A binder for this site on a bacterial YCII-related domain-containing protein has to fit a chemically mixed surface. The site is mostly helical, with alanines, leucines and aromatic rings lying beside amides and charged groups. The problem is to cover the greasy parts without stranding polar atoms away from water.

The target sequence: MHYLLFYETAPDYLERRSQFRAQHLAHGWLAADRGELLLGGALADPVDGAILLFQCDDPAIVEEFARNDPYVAAGIVTSWKIRPWTTVVGERAATPIRQTTGGMEAQERSRDNGS

The starting design, a 94-residue minibinder: MEELLKKRAYILKKIVEKDDGVKVEVYMFLTRNNLFVSVDYDKGNEPKEKDRKRLLKDYEKLARKLVKDFKIESAKAAMVGDDALVIVFKLKPQ

A model of the two together, with the target as the first chain:
């Protein structure tokens, strides 16, 4: 199951994060090492938030991550929310929806003409 | 200071002199269930991988002097970039 964790950041986030950035990155990489956090990054243009993609079966894992994030605890992240994300396209999709050929050419668009 | 750590997340900064006279800045930051200990090193003074177990032990001792009455469930250490050692003590629920 995929979950998105959305962060909103304070207007002075870039100035304030230097004191907590090492701890924040360690927090993120430890979750990644557990196979929980897949991707995380700051938004740009403008820099006003972040999105983190989790793979787990229990959204409590994502909640615990946010509540123990140094950026949340220090108020650099001013609010956070968690939403399930039904991924259907891409090699990492949790519920892929794709047409397969079944190993034969019968699935080609022009197969009536000898595709 | 301990009371503030229990009630609010904040940085506790301490300068620690190592055995060789080198001084390092140590930051401690308590979240809901984690105690973060971050150590910034000057270039050339970064710890080696072989020192990691000793440093976990040393910084646990320092944390216990400054932040009393916590029980550790687990500890992990990582270098962030080339110059910050971060130790994360996951704490048992109270």
């Amino acid at each position: 199951m995929h979950y998105l964790l959305f962060y909103e950041t304070a207007p002075d986030y870039l100035e304030r994060r230097s004191q907590f950035r090492a701890q924040h990155l360690a927090h993120g990489w430890l979750a990644a090492d557990r196979g929980e956090l897949l991707l995380g990054g700051a938004l740009a243009d403008p820099v006003d938030g972040a999105i983190l993609l989790f793979q787990c079966d229990d959204p409590a894992i994502v909640e615990e991550f946010a509540r123990n994030d140094p950026y949340v605890a220090a108020g650099i992240v001013t609010s956070w929310k968690i939403r399930p994300w039904t991924t259907v396209v891409g090699e990492r999709a949790a519920t892929p929806i794709r047409q397969t050929t079944g190993g034969m050419e019968a699935q080609e668009r022009s197969r009536d003409n000898g595709s | 200071m301990e009371e503030l750590l229990k009630k609010r997340a904040y940085i506790l900064k301490k300068i620690v002199e190592k055995d060789d006279g080198v001084k390092v800045e140590v930051y401690m930051f308590l979240t809901r269930n984690n105690l973060f200990v971050s150590v910034d090193y000057d270039k050339g003074n970064e710890p080696k991988e072989k020192d990691r177990k000793r440093l976990l032990k040393d910084y646990e001792k320092l944390a216990r002097k400054l932040v009393k009455d916590f029980k550790i469930e687990s500890a992990k250490a990582a270098m962030v970039g080339d110059d910050a050692l971060v130790i994360v003590f996951k704490l048992k629920p109270q």

Every structure and every effect on binding here is computed, not measured. Each round makes one mutation in the template, meaning the best binder so far.

## Round 1: V80F

V80, on the binder's third strand, rests against target residues A22, L25 and A26. What does V80F do to the interaction?

It loosens the predicted interaction, so the template keeps valine. The ring reaches the target's W29 but gives up A22, which suggests that a compact side chain fits this spot better.

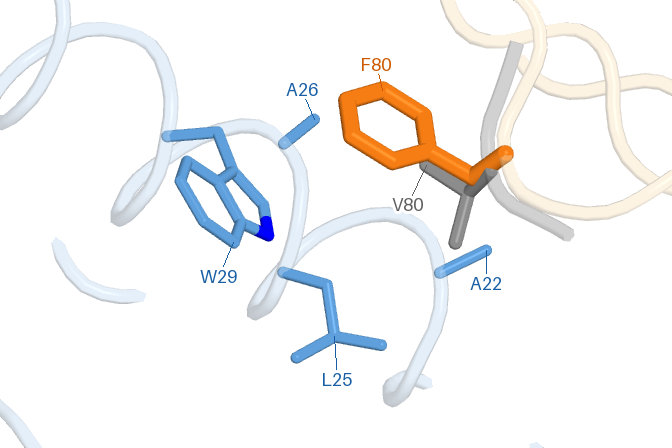
V80F beside target A22, L25, A26 and W29, with the old side chain gray, the new one orange and target residues blue. Dashes in these pictures mark polar contacts in a single prediction; the text follows the consensus of the predictions, so the two can differ.

## Round 2: V88M

On the binder's fourth strand, V88 touches the target's L30. Is binding weaker or stronger with V88M?

Weaker, by prediction, and valine stays. Methionine keeps L30 and adds target H27, while binder I11 loses touch with target Q19. The longer chain may nudge the binder out of position.

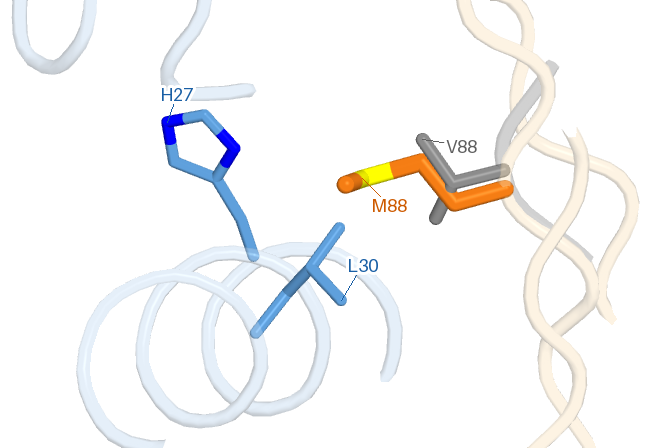
V88M with target H27 and L30.

## Round 3: F36L

F36, on the second strand, nestles against target Q23, H27 and P70. Does the F36L variant bind less or more avidly than the template?

Far less avidly, the prediction says, and no reliable bound arrangement emerges. Leucine is still hydrophobic, so the size and flat shape of the ring probably matter.

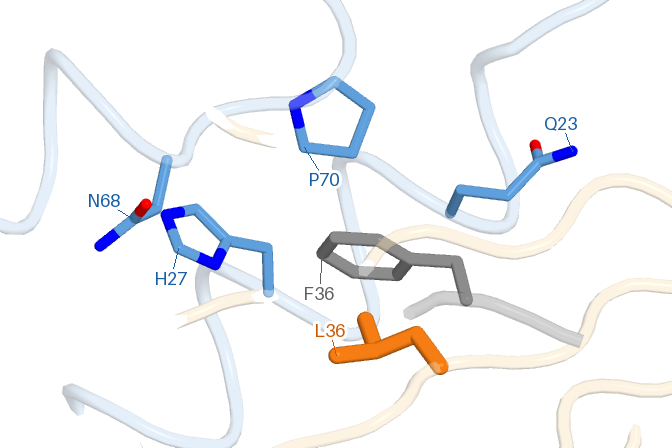
F36L among target Q23, H27, N68 and P70.

## Round 4: V86W

From the fourth strand, V86 meets target A22, Q23 and A26. Does binding go down after V86W?

Yes, predicted binding drops sharply, and the variant cannot be placed with confidence. Tryptophan is probably too bulky for a spot where the strand lies close to the target helix.

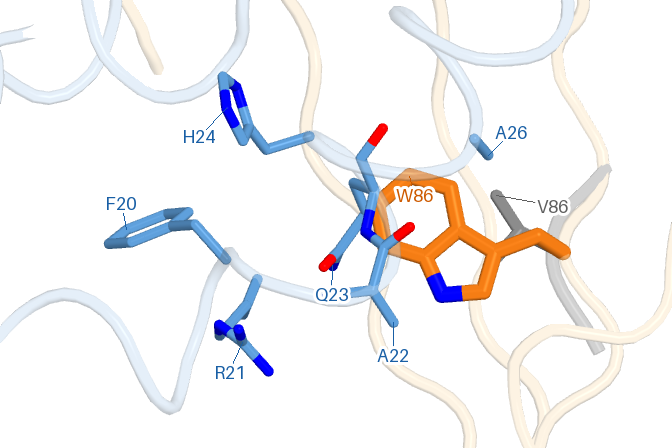
V86W laid onto the template's pose, with target F20, R21, A22, Q23, H24 and A26.

## Round 5: F29D

The first strand's F29 lies against target F20, P70, A73 and A74. How does F29D affect affinity?

Computed affinity falls steeply, leaving no trustworthy complex. Aspartate would bring a charge to a nonpolar patch, likely shedding its water with nothing to compensate.

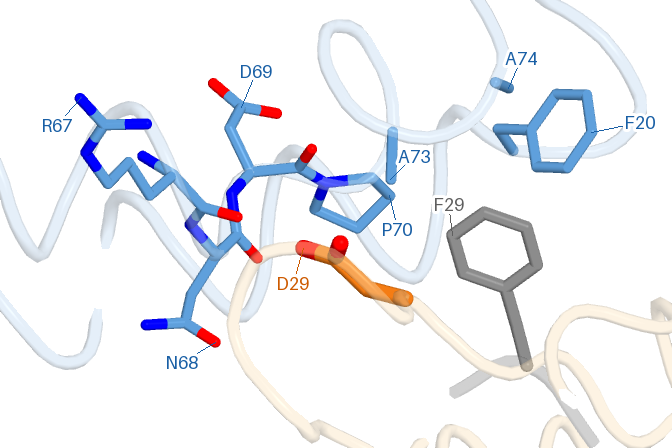
F29D overlaid on the template's pose, near target residues including F20, P70, A73 and A74.

## Round 6: T31N

T31, in a binder loop, hydrogen-bonds to target N68 and fits against both N68 and A73. True or false: T31N changes binding very little?

False: modelled binding deteriorates badly, and the binder's position becomes uncertain. Asparagine can also form hydrogen bonds, but it presumably lacks the right reach and shape to stand in for threonine.

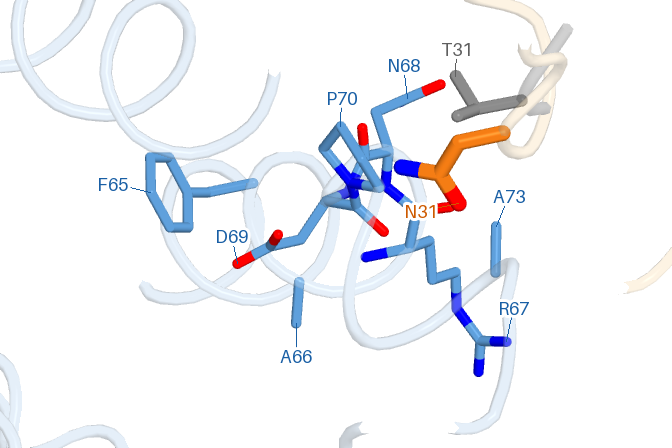
T31N laid onto the template's pose, with target residues including N68, D69, P70 and A73.

## Round 7: V86E

The template, still the starting design, holds V86 against target A22, Q23 and A26. What does V86E do to the interaction?

It greatly loosens the predicted interaction, and no dependable pose results. The likely cost is burying a carboxylate against alanine methyl groups.

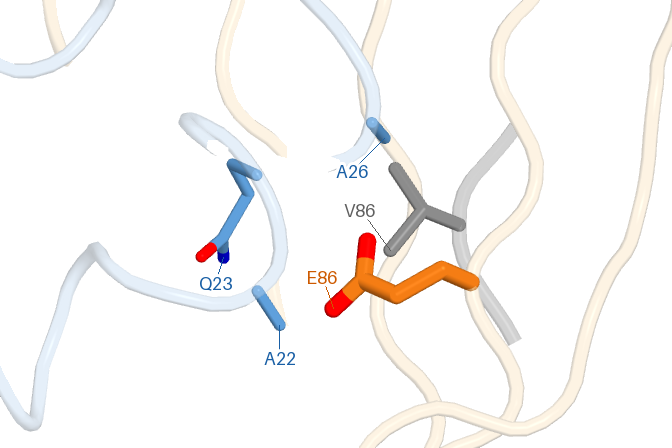
V86E facing target A22, Q23 and A26.

## Round 8: A84M

A84, also on the fourth strand, only grazes target A22. Is the binder weaker or stronger with A84M?

Neither: predicted binding is about the same, and alanine stays. Methionine does settle against A22, but that contact may be too peripheral to repay the cost of ordering a flexible chain.

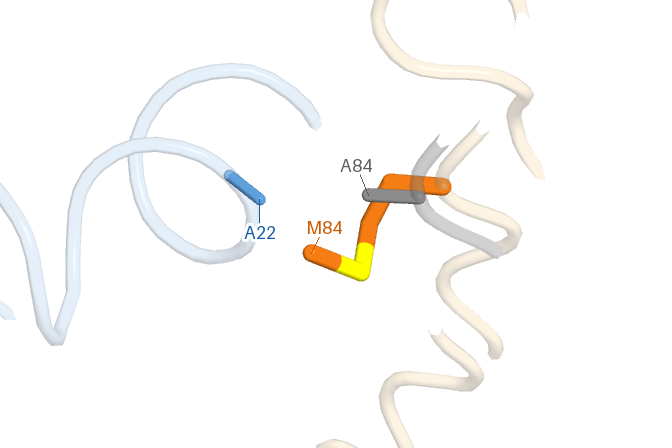
A84M next to target A22.

## Round 9: N33E

The binder's loop residue N33 is linked to target N68 by a backbone hydrogen bond. Does N33E make it bind less or more avidly?

Much less avidly, as modelled, with no convincing complex to inspect. Repulsion from the target's nearby E64 is a plausible cause.

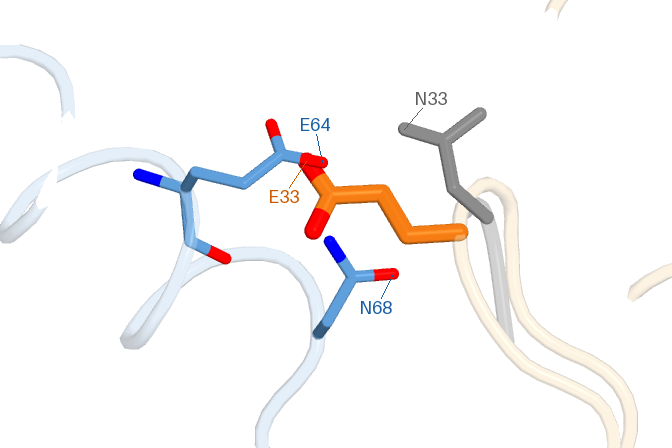
N33E superimposed on the template's pose, with target E64 and N68.

## Round 10: R32E

In the same loop, R32 has a backbone hydrogen bond with target N68 and lies against target R67, another positive residue. Does binding go down after R32E?

No, predicted binding goes up, and this variant becomes the template. E32 keeps the backbone bond and no longer presses on R67. No salt bridge appears, so the gain probably comes from relieving repulsion.

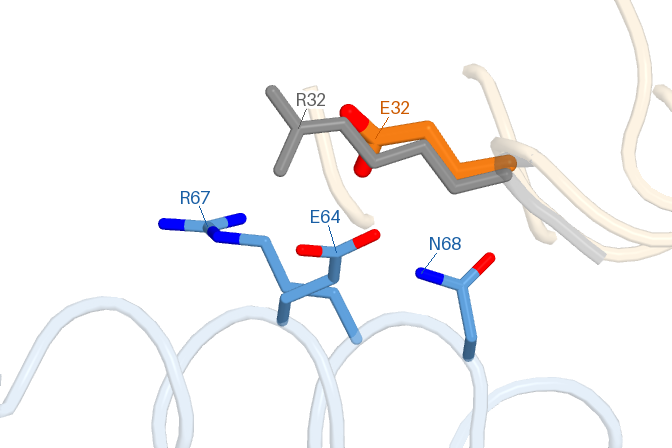
R32E with target E64, R67 and N68.

## Round 11: T31Y

Next to the new glutamate is T31, which bonds to target N68 and touches A73. What effect does T31Y have on affinity?

Expected affinity decreases greatly, and the binder finds no clear placement. An aromatic ring likely cannot fit the niche that threonine occupies.

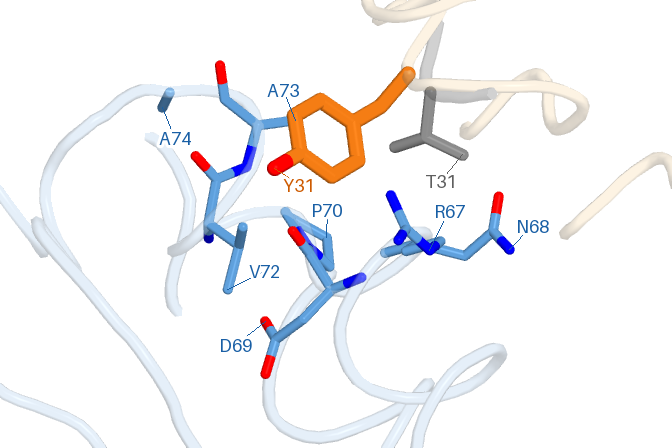
T31Y laid onto the template's pose, near target residues including N68, P70, V72 and A73.

## Round 12: K6I

K6, in the binder's first helix, makes no lasting contact with the target. True or false: K6I changes binding very little?

True in the prediction, so lysine stays. Isoleucine also lacks steady contact, which probably explains the indifference. A hydrogen bond appears between binder S38 and target Q23, without evident benefit.

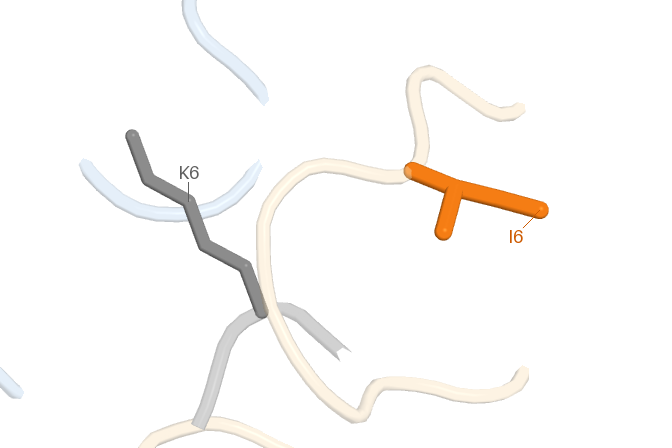
K6I with the old binder laid onto the new pose and no target residue close enough to draw.

## Round 13: E32G

E32 holds target N68 through a backbone hydrogen bond. What does E32G do to the interaction?

It loosens the modelled interaction, and glutamate stays. Glycine only brushes N68, binder N33 loses its bond to that residue, and binder T31 switches to bonding with the N68 backbone. Farther off, binder Y27 gains target Q19 while V80 loses target A26. Glycine's flexibility may let the loop slip.

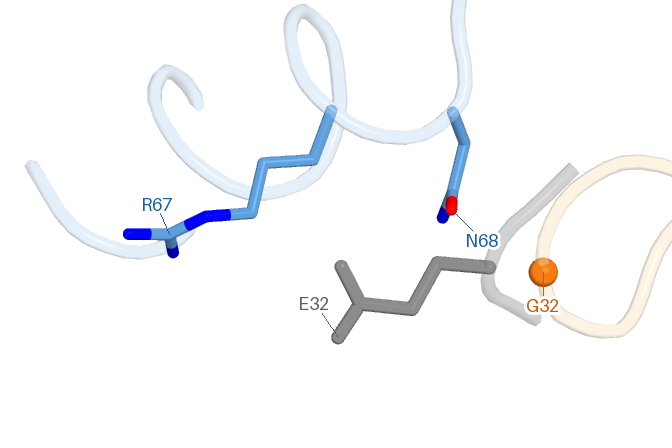
E32G beside target R67 and N68.

## Round 14: F36Q

The ring of F36 sits against target Q23, H27 and P70. Weaker or stronger with F36Q?

Far weaker, by prediction. Glutamine keeps only Q23, and new contacts from binder E32 to target R67 and from binder S38 to Q23 do not compensate. Together with F36L, this suggests that a broad ring is needed to span H27 and P70.

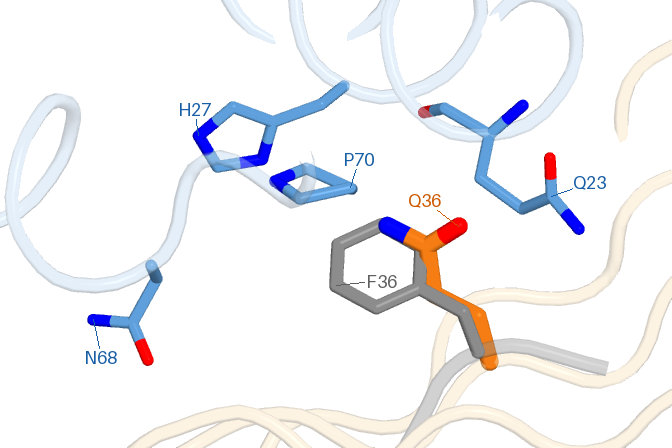
F36Q among target Q23, H27, N68 and P70.

## Round 15: N33E

N33, with its backbone bond to target N68, now has E32 for a neighbour. In this setting, does the N33E variant bind less or more avidly than the template?

Less avidly, as computed. E33 keeps the backbone bond but sits near the target's negative E64, and E32 loses its own bond to N68. This fits the repulsion suspected in round 9.

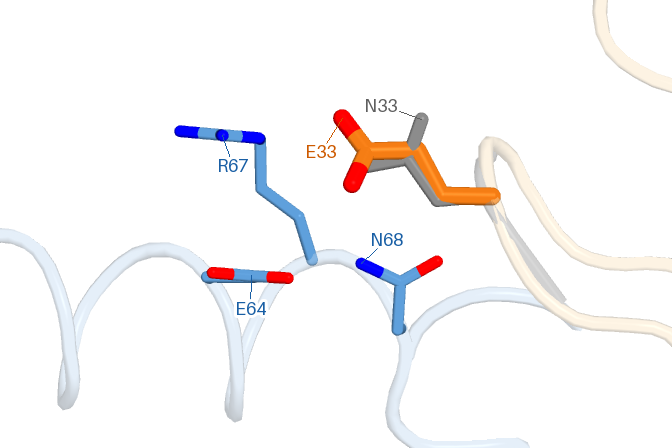
N33E with target E64, R67 and N68.

## Round 16: V86D

In the current template, V86 touches target A22 and A26. Does binding go down after V86D?

Yes, predicted binding plunges, with no credible bound structure. Aspartate fails as the longer glutamate did, pointing to buried charge as the likely problem for both.

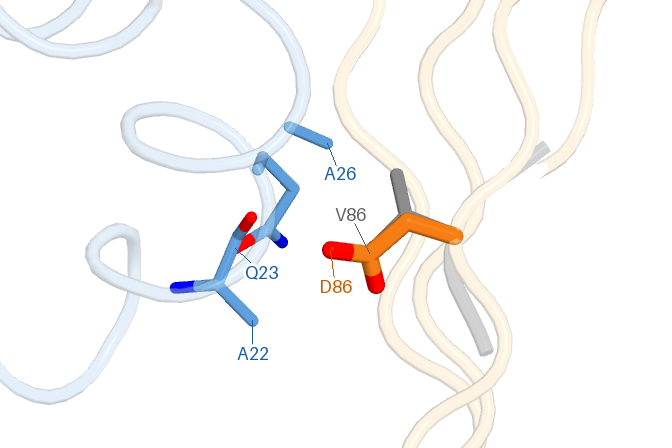
V86D overlaid on the template's pose, with target A22, Q23 and A26.

## Round 17: A78L

A78, on the third strand, scarcely reaches target A26 and L30. How does A78L affect affinity?

Predicted affinity increases greatly, and the mutation joins R32E in the template. Leucine makes full contact with both A26 and L30, and binder S38 gains a hydrogen bond to target Q23. That bond also appeared with K6I to no advantage, so filling a hydrophobic gap is the likelier explanation.

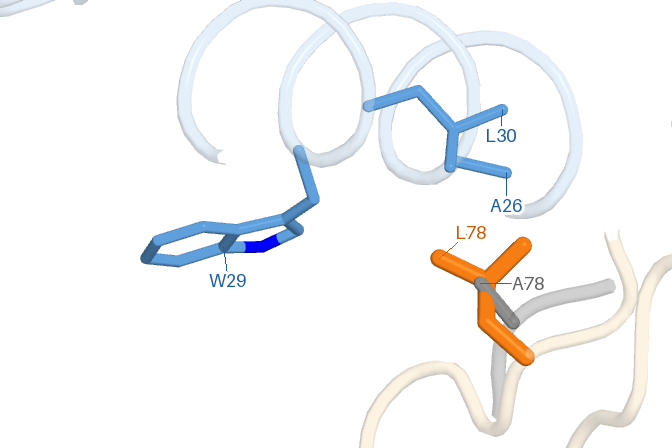
A78L with target A26, W29 and L30.

## Round 18: T31L

T31 still hydrogen-bonds to target N68 and rests against A73. True or false: T31L changes binding very little?

False: computed binding deteriorates severely. Leucine touches target N68, D69, P70 and A73, but its side chain cannot hydrogen-bond. Binder N34 gains a bond to N68, yet E32 loses its own, and F29 comes away from target A73 and A74. Threonine's small size and hydroxyl both seem to matter.

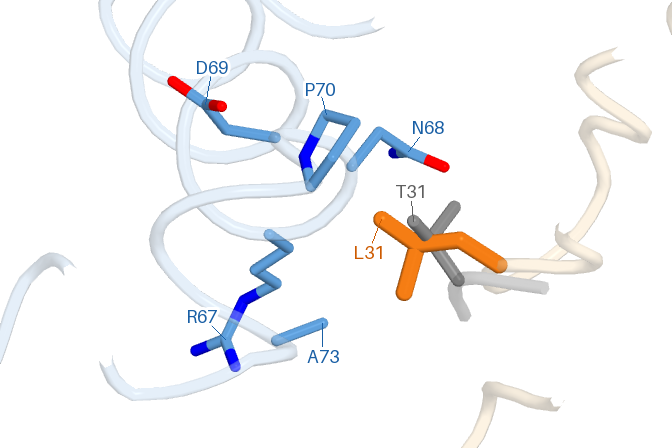
T31L among target R67, N68, D69, P70 and A73.

## Round 19: N33R

N33 meets the target through its backbone bond with N68. What does N33R do to the interaction?

Nothing notable: the predicted interaction holds, and asparagine stays. Arginine keeps that bond, leans on N68 and forms a salt bridge with target E64, while binder N34 loses its backbone bond to N68. The gains and the loss may cancel.

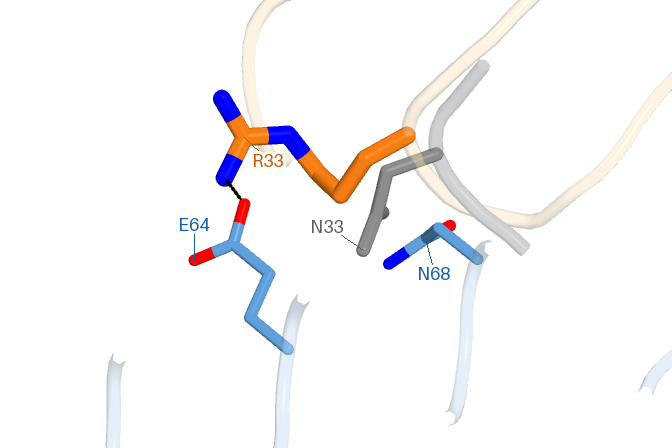
N33R beside target E64 and N68.

## What this target wants

The best design carries R32E and A78L, and is predicted to bind far better than the start, with a confidently modelled interface.

Its sequence: MEELLKKRAYILKKIVEKDDGVKVEVYMFLTENNLFVSVDYDKGNEPKEKDRKRLLKDYEKLARKLVKDFKIESAKALMVGDDALVIVFKLKPQ

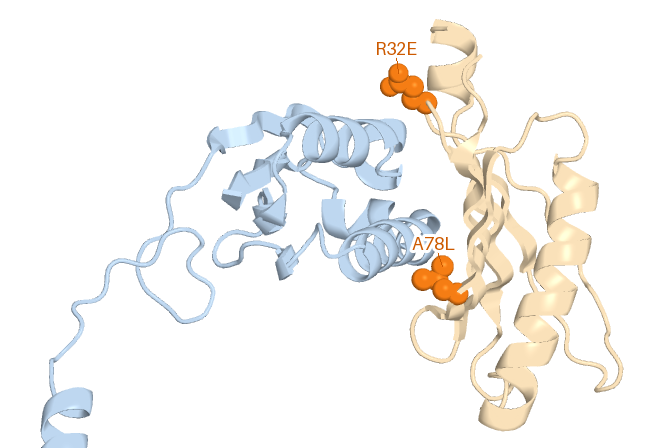
The final complex, with the target pale blue, the binder pale orange and the side chains changed by R32E and A78L as orange spheres.

The predictions favor a hydrophobic strand surface sized to the target helix bearing A22, L25, A26 and L30. That means leucine at binder position 78, where alanine falls short, and valines at 80, 86 and 88, where the larger replacements tried all do worse. They also favor phenylalanine at 29 and 36, both against target P70. Acids at 29 or 86 and loss of the ring at 36 carry heavy predicted costs.

Around target N68, the predictions favor a binder loop with its hydrogen bonds intact: threonine at 31, glutamate over arginine or glycine at 32, and asparagine or arginine over glutamate at 33. Like charges near target R67 and E64 are best avoided. Extra contacts alone bring no assured gain in modelled binding, and added bulk looks most useful where it fills a gap without disturbing its neighbours.